Scientist: The surface our binder covers is mostly helical, with a strand and loop at its edge. It belongs to the target, a DUF2218 domain-containing protein from Fulvimarina, and the binder is a nanobody. Both chains are numbered sequentially from their first residue.

Target: MPASSTTFQTENATRYKQAMAKHFGHKIPVEETESAAVLGFEIGSGTIAITGDGLALTASSASADDLATIEDVLERHLERFAFREEFPKLHWQRAEAGEEG

Starting binder: EVQLVESGGGLVQPGGSLRLSCAASGFPFLIYIMAWFRQAPGKEREGVSGIDLLLDRTYYADSVKGRFTISSDNAKNTVYLQMNSLRPEDTAVYYCARSKNYRSTPLLEEDFAYWGKGTLVTVSS

Predicted structure:
């Protein structure tokens, strides 16, 4: 299954993860833990995970077009919540089906 | 199959109101930009209003701002356009459209891939 990942360095990882999880939870299934949120899109899945120096975002879907859609959704929403920070264009790294990590 | 079915058009006097509906089916509703476009006779189709359903963000052409309101009922996969204070220049066929992708520019016709057949709105005394 096509997958991709990216990172965003920030001191506000917990705040952004919580804000995104709350926002998406009004619209789609969300499983949230202390360190991560899993977003259940009809076309695939996304994750937002707290790391030592920020956030790790992942996307997965059965098709490249749907994968790109999930990347765009995650990035646009993170940018909205990080409006007080410089927000760089994220660089998503694509992976083959079954690749972890 | 993607389907967008507009309804609610008709003849109305200047200053009147109409509410358009767009019933959507055949695709994941929340992950696209939905928009209303319109085309008057002899003119190019132009963007009227758009909505990002996930981000809860709305967009309006300057010519309709303050008079038109876009909204949705996500449980019914339906987008609405409430048109108030209608003017003769609002006369057009109104089309519901779905974007190519989530990063599409709202109200830019080239970024929209699927279109309804349209509903006619005529504003005349």

What does the starting binder touch?

Colleague: The target's helical residues there include several basic ones, Lys27, Arg76, His77 and Arg80, alongside acidic Asp72 and Glu75. Val73 adds a greasy spot, and Glu42 and Ile43 sit in a loop. In the binder, CDR1 covers Lys27, Thr69 and that loop. CDR2 sends Asp52 to target Arg76 and Asp56 to target Lys27 as salt bridges, with leucines between them. CDR3 brings Tyr102 and Arg103 to the helical side. Everything here, structures and verdicts alike, is a structure prediction model's opinion of the interface; none of it is a laboratory measurement.

Scientist: Start with CDR1. Pro28 rests against target Glu42. Can I order P28G without worrying about losing binding?

Colleague: No, predicted binding drops. Gly28 has no confidently modelled placement, so its contacts can't be read. Glycine has no side chain to cover the loop and is more flexible, which may be the cause. The starting design stays the running best.

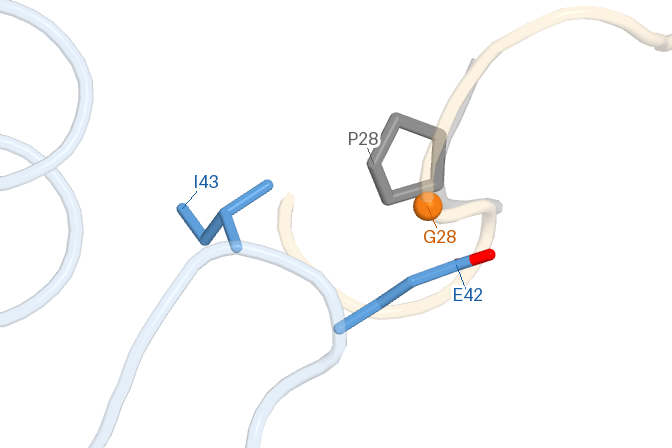
Close-up of P28G, with the old side chain in gray, the new one in orange and the target's Glu42 and Ile43 in blue. The close-ups each come from a single predicted structure, whose polar contacts are dashed; the text follows the consensus of the predictions, so the two can differ.

Scientist: In CDR3, Tyr102 lies against target Asp72, Val73 and Arg76, and its backbone hydrogen-bonds to Arg76. How would you summarise the binding consequence of Y102W?

Colleague: Greatly reduced binding, by the prediction. Trp102 has no reliable pose, so there are no new contacts to compare. Tryptophan is aromatic too, but bulkier and without tyrosine's hydroxyl; either difference could matter. The start remains the running best.

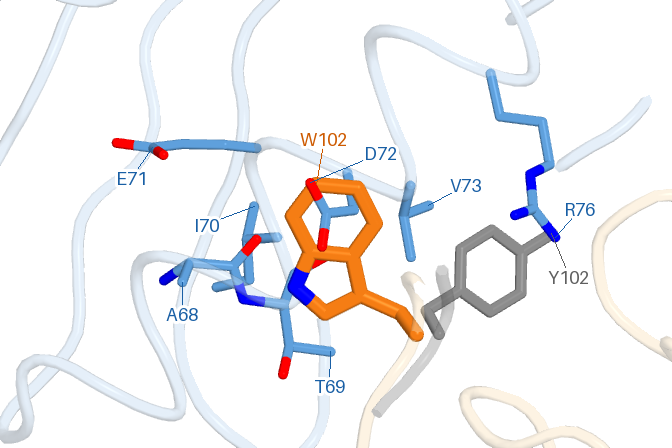
Close-up of Y102W, the mutant laid onto the earlier design's pose, with target residues including Asp72, Val73 and Arg76.

Scientist: Arg57, in CDR2, makes no lasting contact with the target. I'm tempted to drop R57E from the panel. Would that mean missing a better binder?

Colleague: Yes, keep it; it is predicted to bind better. Glu57 now lies against target Arg80 and forms a salt bridge with it. Replacing a positive charge with a negative one beside a basic residue likely explains the gain. Nearby, Leu54 also reaches target His77, while Leu55 loses its backbone hydrogen bond to Arg80. R57E is carried forward in the new running best.

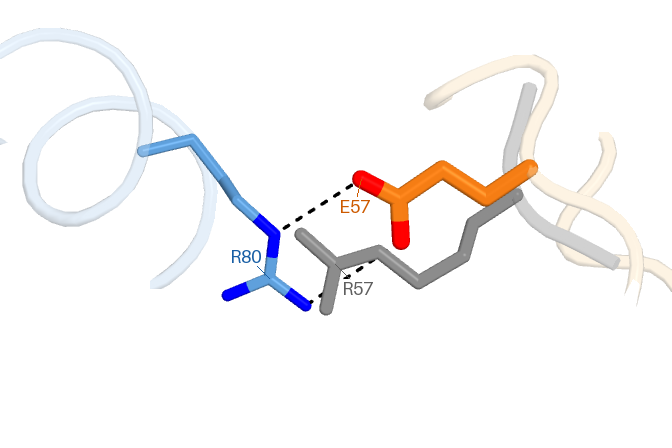
Close-up of R57E with the target's Arg80.

Scientist: Back to CDR1, where Ile31 packs against target Ile43 and Thr69. Is binding gained or reduced with I31L?

Colleague: Gained, according to the model. Leu31 keeps both neighbours and adds target Phe41, on the adjoining strand. Leucine is the same size and just as greasy, but differently branched, so the extra hydrophobic contact is the probable reason. I31L joins R57E in the running best.

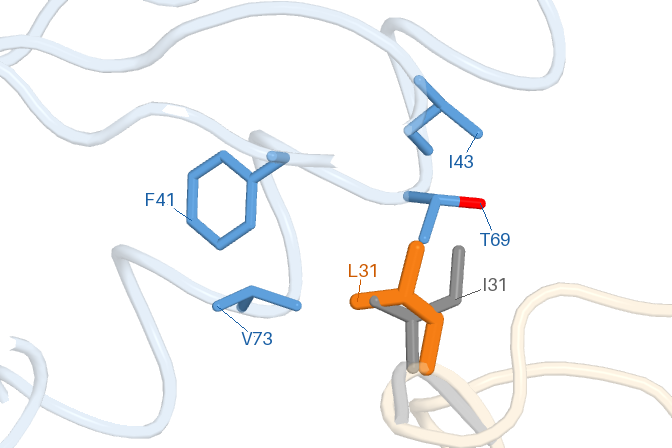
Close-up of I31L with the target's Phe41, Ile43, Thr69 and Val73.

Scientist: Now a double mutant, L54Q + Y102K. Leu54 in CDR2 packs on target Phe24, Lys27, Val73 and His77, and its backbone hydrogen-bonds to His23. Tyr102 covers Asp72, Val73, Arg76 and His77. What would you expect the pair to do to the strength of binding?

Colleague: Probably weaken it severely. Neither new side chain is placed with confidence. Glutamine puts a polar group where a greasy one sat, and lysine removes an aromatic ring, but the pair can't tell us which substitution does the damage. The running best is unchanged.

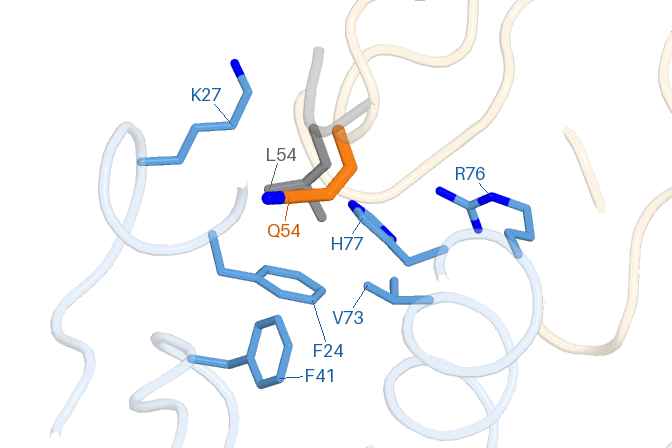
Close-up of L54Q, one of the two substitutions, with target residues including Phe24, Lys27, Val73 and His77.

Scientist: Another pair, E57L + Y102F. Glu57 holds target Arg80 by a salt bridge, and Tyr102 has the contacts I just listed. Does this mutant reduce how well the binder holds onto the target?

Colleague: Yes, the predicted hold is far weaker. Neither Leu57 nor Phe102 has a trustworthy pose. Leucine cannot form the salt bridge to Arg80, which plausibly contributes, but the share of each substitution is unresolved. The running best stays put.

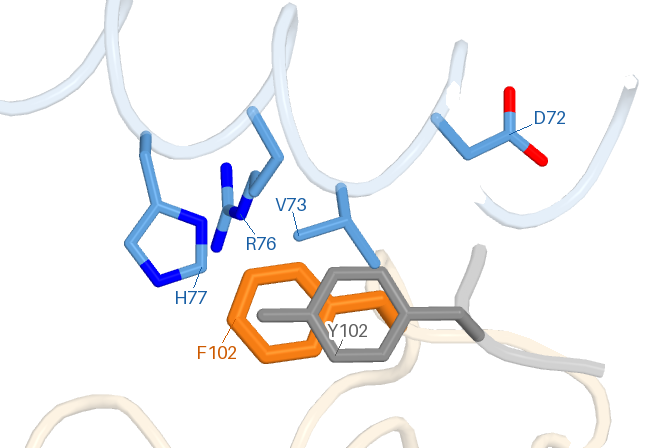
Close-up of Y102F, one of the two substitutions, with the target's Asp72, Val73, Arg76 and His77.

Scientist: What about L55Q + Y102M? Leu55, in CDR2, sits against target Arg76, His77 and Arg80, with Tyr102 in its usual place. Can I order it without worrying about losing binding?

Colleague: No, binding is expected to fall sharply. Both replacements lack a dependable placement. Glutamine is more polar than leucine and methionine has no ring, yet the two changes arrive together, so neither can be blamed alone. The running best is kept.

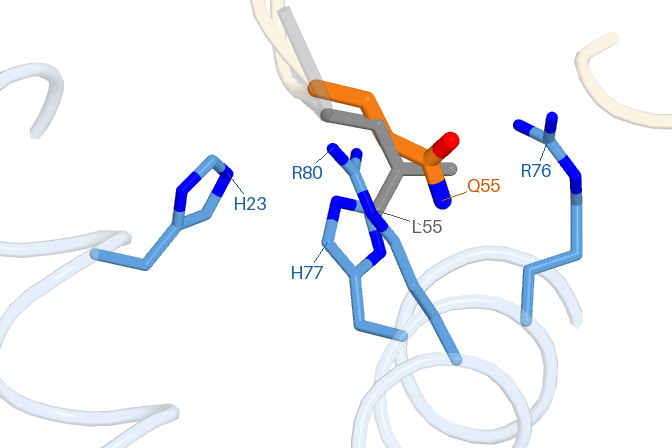
Close-up of L55Q, one of the two substitutions, with the target's His23, Arg76, His77 and Arg80.

Scientist: Arg103, in CDR3, packs on target Asp72 and forms a salt bridge with it. Summarise the binding consequence of R103S for me.

Colleague: Reduced binding, as modelled. Ser103 still touches Asp72 and hydrogen-bonds to it, but serine is short and uncharged. Losing the charge pairing is the likely reason. Arg103 stays in the running best.

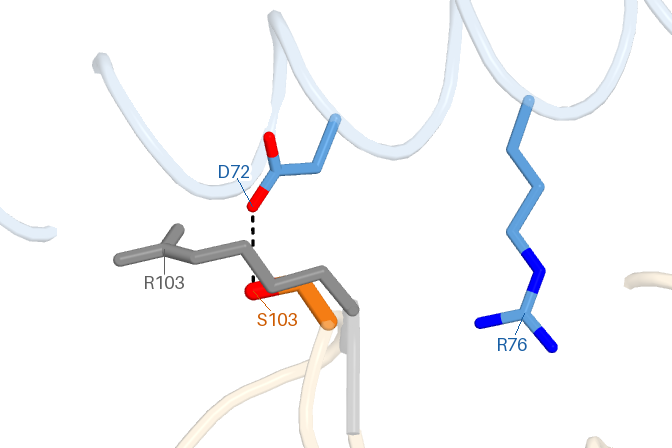
Close-up of R103S with the target's Asp72 and Arg76.

Scientist: Leu108, further along CDR3, has no lasting contact with the target. I'm tempted to drop L108A from the panel. Would I miss a better binder?

Colleague: No, it is predicted to bind about the same. Ala108 doesn't reach the target either, so trimming the side chain seems to cost nothing at the interface. The substitution is not carried forward.

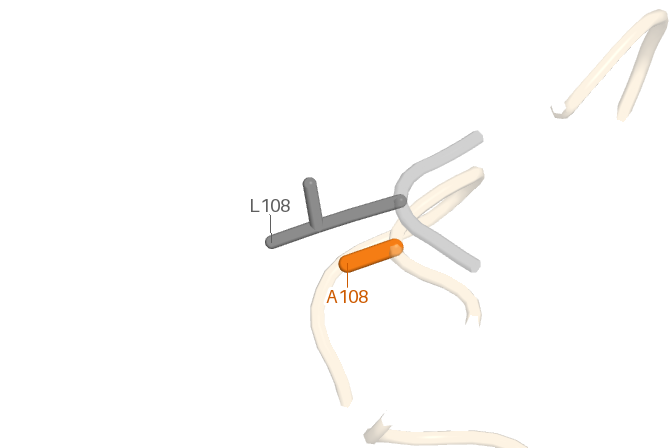
Close-up of L108A, with no target residue close enough to be drawn.

Scientist: Its neighbour Glu109 is also clear of the target. Is binding gained or reduced with E109V?

Colleague: Neither; the prediction is essentially unchanged. Val109 makes no steady contact, so swapping a charged side chain for a greasy one appears to matter little here. The running best keeps Glu109.

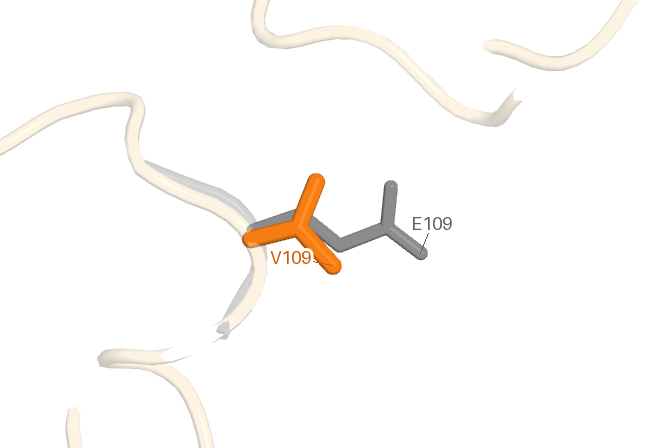
Close-up of E109V, with no target residue close enough to be drawn.

Scientist: Return to Arg103 and its salt bridge with target Asp72. What would you expect R103K to do to the strength of binding, if anything?

Colleague: Probably nothing much. Lys103 still packs on Asp72, now touches target Glu75 as well, and forms its salt bridge there instead. Lysine keeps the positive charge that serine lacked, which fits both results. Arg103 remains in the running best.

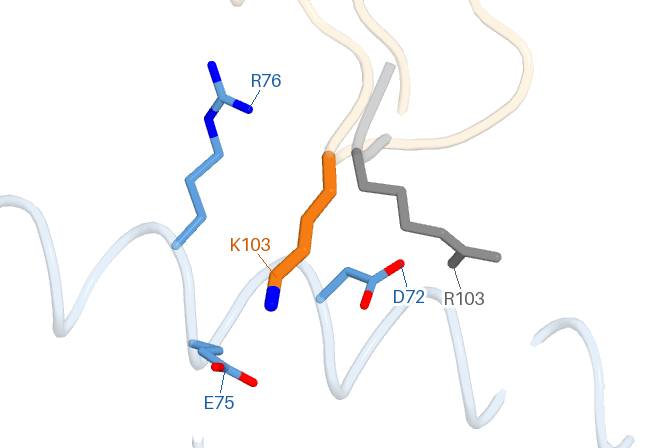
Close-up of R103K with the target's Asp72, Glu75 and Arg76.

Scientist: Tyr102 alone this time, still against target Asp72, Val73, Arg76 and His77. Does Y102N reduce how well the binder holds on?

Colleague: Yes, the computed hold is much weaker. Asn102 has no confident position. Asparagine is polar but small and has no aromatic ring, so it probably cannot cover the same surface. The running best doesn't move.

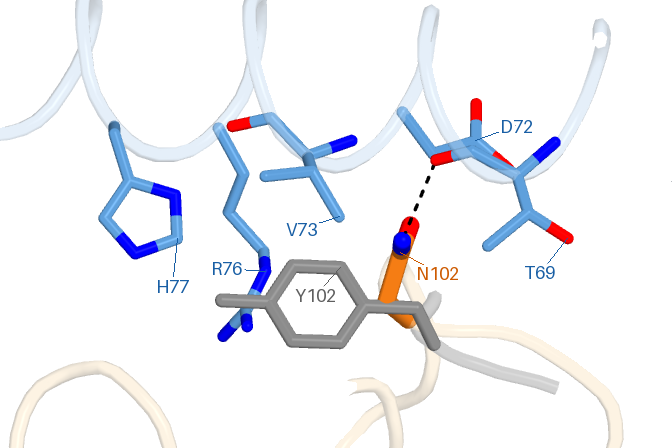
Close-up of Y102N with the target's Thr69, Asp72, Val73, Arg76 and His77.

Scientist: Consider L31N + E57S. Leu31 packs on target Phe41, Ile43 and Thr69, while Glu57 bridges to Arg80. Can I order this mutant without worrying about losing binding?

Colleague: No, predicted binding drops heavily. Neither new residue is confidently placed. Asparagine is less greasy than leucine, and serine carries no charge for Arg80, so both changes are plausible culprits, but nothing separates them. The running best is retained.

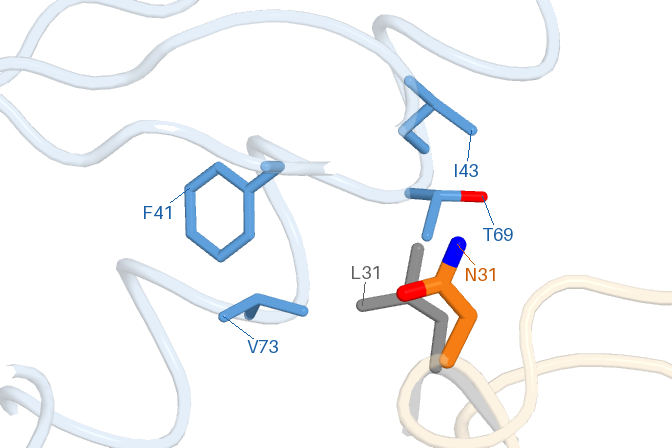
Close-up of L31N, one of the two substitutions, laid onto the earlier design's pose with the target's Phe41, Ile43, Thr69 and Val73.

Scientist: Next, I33L + L54M. Ile33, in CDR1, only grazes target Arg76. Leu54 packs on Phe24, Lys27, Val73 and His77, with its backbone bonded to His23. What is the binding consequence?

Colleague: Enhanced binding, by the prediction. Met54 keeps the His23 bond and its contacts with Phe24, Lys27 and His77, trading Val73 for target Phe41. Leu33 has no steady contact, and Arg103 gains a salt bridge with Glu75. Methionine's long, flexible, greasy side chain may suit this patch, though the pair leaves credit unassigned. Both substitutions enter the running best.

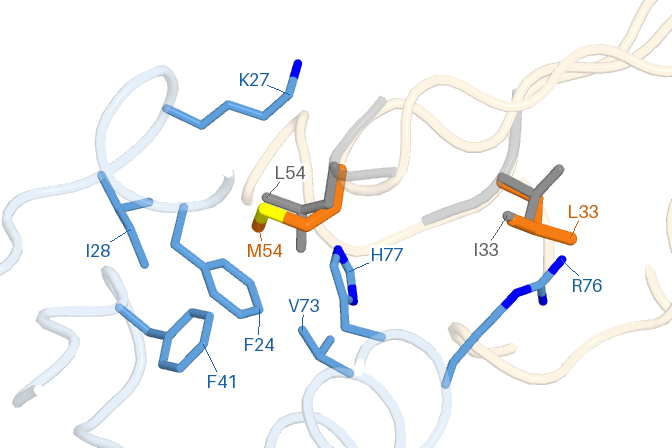
Close-up of L54M and I33L with target residues including Phe24, Lys27, Phe41 and His77.

Scientist: Tyr102 now touches target Asp72, Val73 and Arg76. I'm tempted to drop Y102F from the panel. Would that lose a better binder?

Colleague: No, drop it; binding is predicted to decline steeply. Phe102 keeps those contacts and adds His77. Elsewhere, Asp52 swaps its salt bridge with Arg76 for a hydrogen bond to His77, and Met54's backbone loses His23. Leu31 gains Val73 and Leu55 gains His23. Phenylalanine lacks only tyrosine's hydroxyl, so that group seems important, although the contacts don't show how. Tyr102 stays.

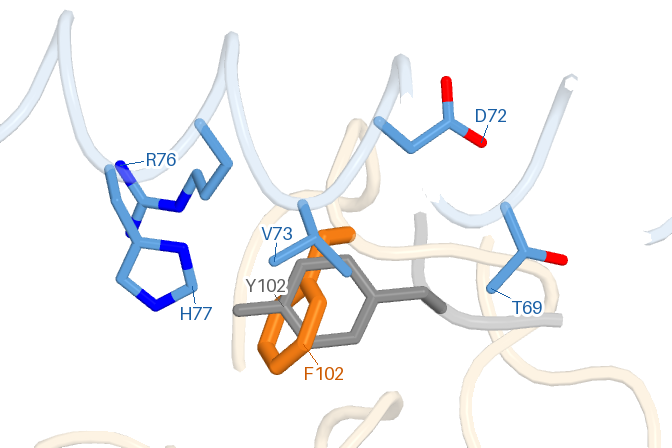
Close-up of Y102F with the target's Thr69, Asp72, Val73, Arg76 and His77.

Scientist: Asp52, in CDR2, holds target Arg76 by a salt bridge. Is binding gained or reduced with D52M?

Colleague: Reduced, in the model's view. Met52 still packs on Arg76, but it has no charge to pair with it, the likely reason for the loss. New contacts elsewhere, including a hydrogen bond from Tyr59 to target Arg80, don't make up for it. The running best keeps Asp52.

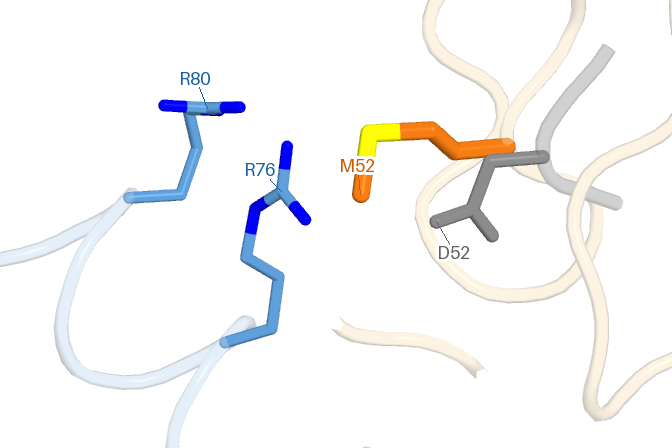
Close-up of D52M with the target's Arg76 and Arg80.

Scientist: And L30Y + S104V? Leu30 in CDR1 just brushes target Lys27, and Ser104 in CDR3 just brushes Arg76. What would you expect for the strength of binding?

Colleague: Probably a weaker interface. Tyr30 packs more firmly on Lys27, but Val104 makes no steady contact, and Arg103 loses its salt bridge with Glu75. That lost charge pairing may explain the decline; which substitution causes it is unclear. The running best stands.

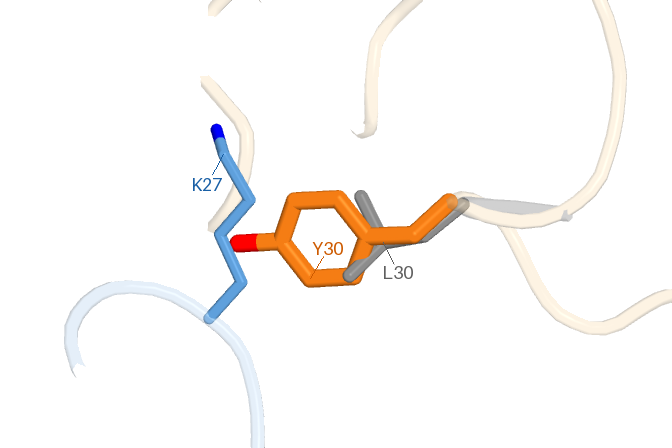
Close-up of L30Y, one of the two substitutions, with the target's Lys27.

Scientist: So which design comes out on top?

Colleague: The one carrying R57E, I31L, I33L and L54M, predicted to bind far better than the start.

Best design: EVQLVESGGGLVQPGGSLRLSCAASGFPFLLYLMAWFRQAPGKEREGVSGIDLMLDETYYADSVKGRFTISSDNAKNTVYLQMNSLRPEDTAVYYCARSKNYRSTPLLEEDFAYWGKGTLVTVSS

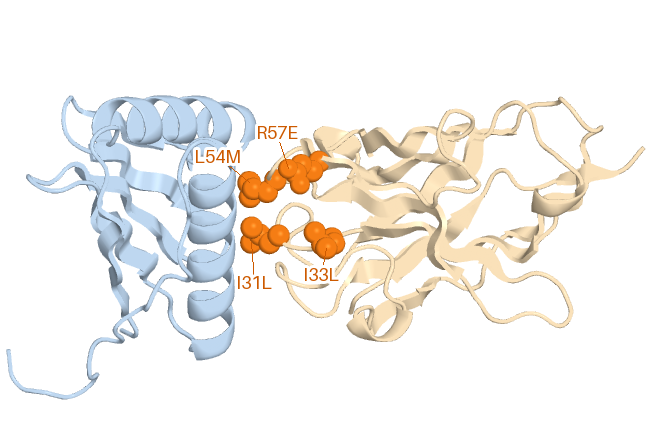
The whole complex, target in pale blue and binder in pale orange, with the side chains that differ from the start as orange spheres.

Scientist: What does this target want from a binder, then?

Colleague: The predictions favor acids facing its basic residues: Asp52 for Arg76 and Glu57 for Arg80. Asp56 also pairs with Lys27, though no mutant tests it. At 103 they favor a positive charge near Asp72 and Glu75; lysine serves about as well as arginine, serine less well.

Position 102 calls for tyrosine. Every replacement tried there comes with a large predicted loss, and the single substitutions to tryptophan, asparagine and phenylalanine show that neither a ring alone nor polarity alone is enough.

Greasy side chains suit the ground between: leucine at 31 over Phe41, Ile43 and Thr69, and, more tentatively, methionine at 54 and leucine at 55. Methionine 54 arrived with Leu33, and the polar swaps at 31, 54 and 55 were each paired with another change. Keep Pro28 rather than glycine. Positions 108 and 109 look tolerant of the changes tried. Above all, avoid giving up a charge that already has its partner.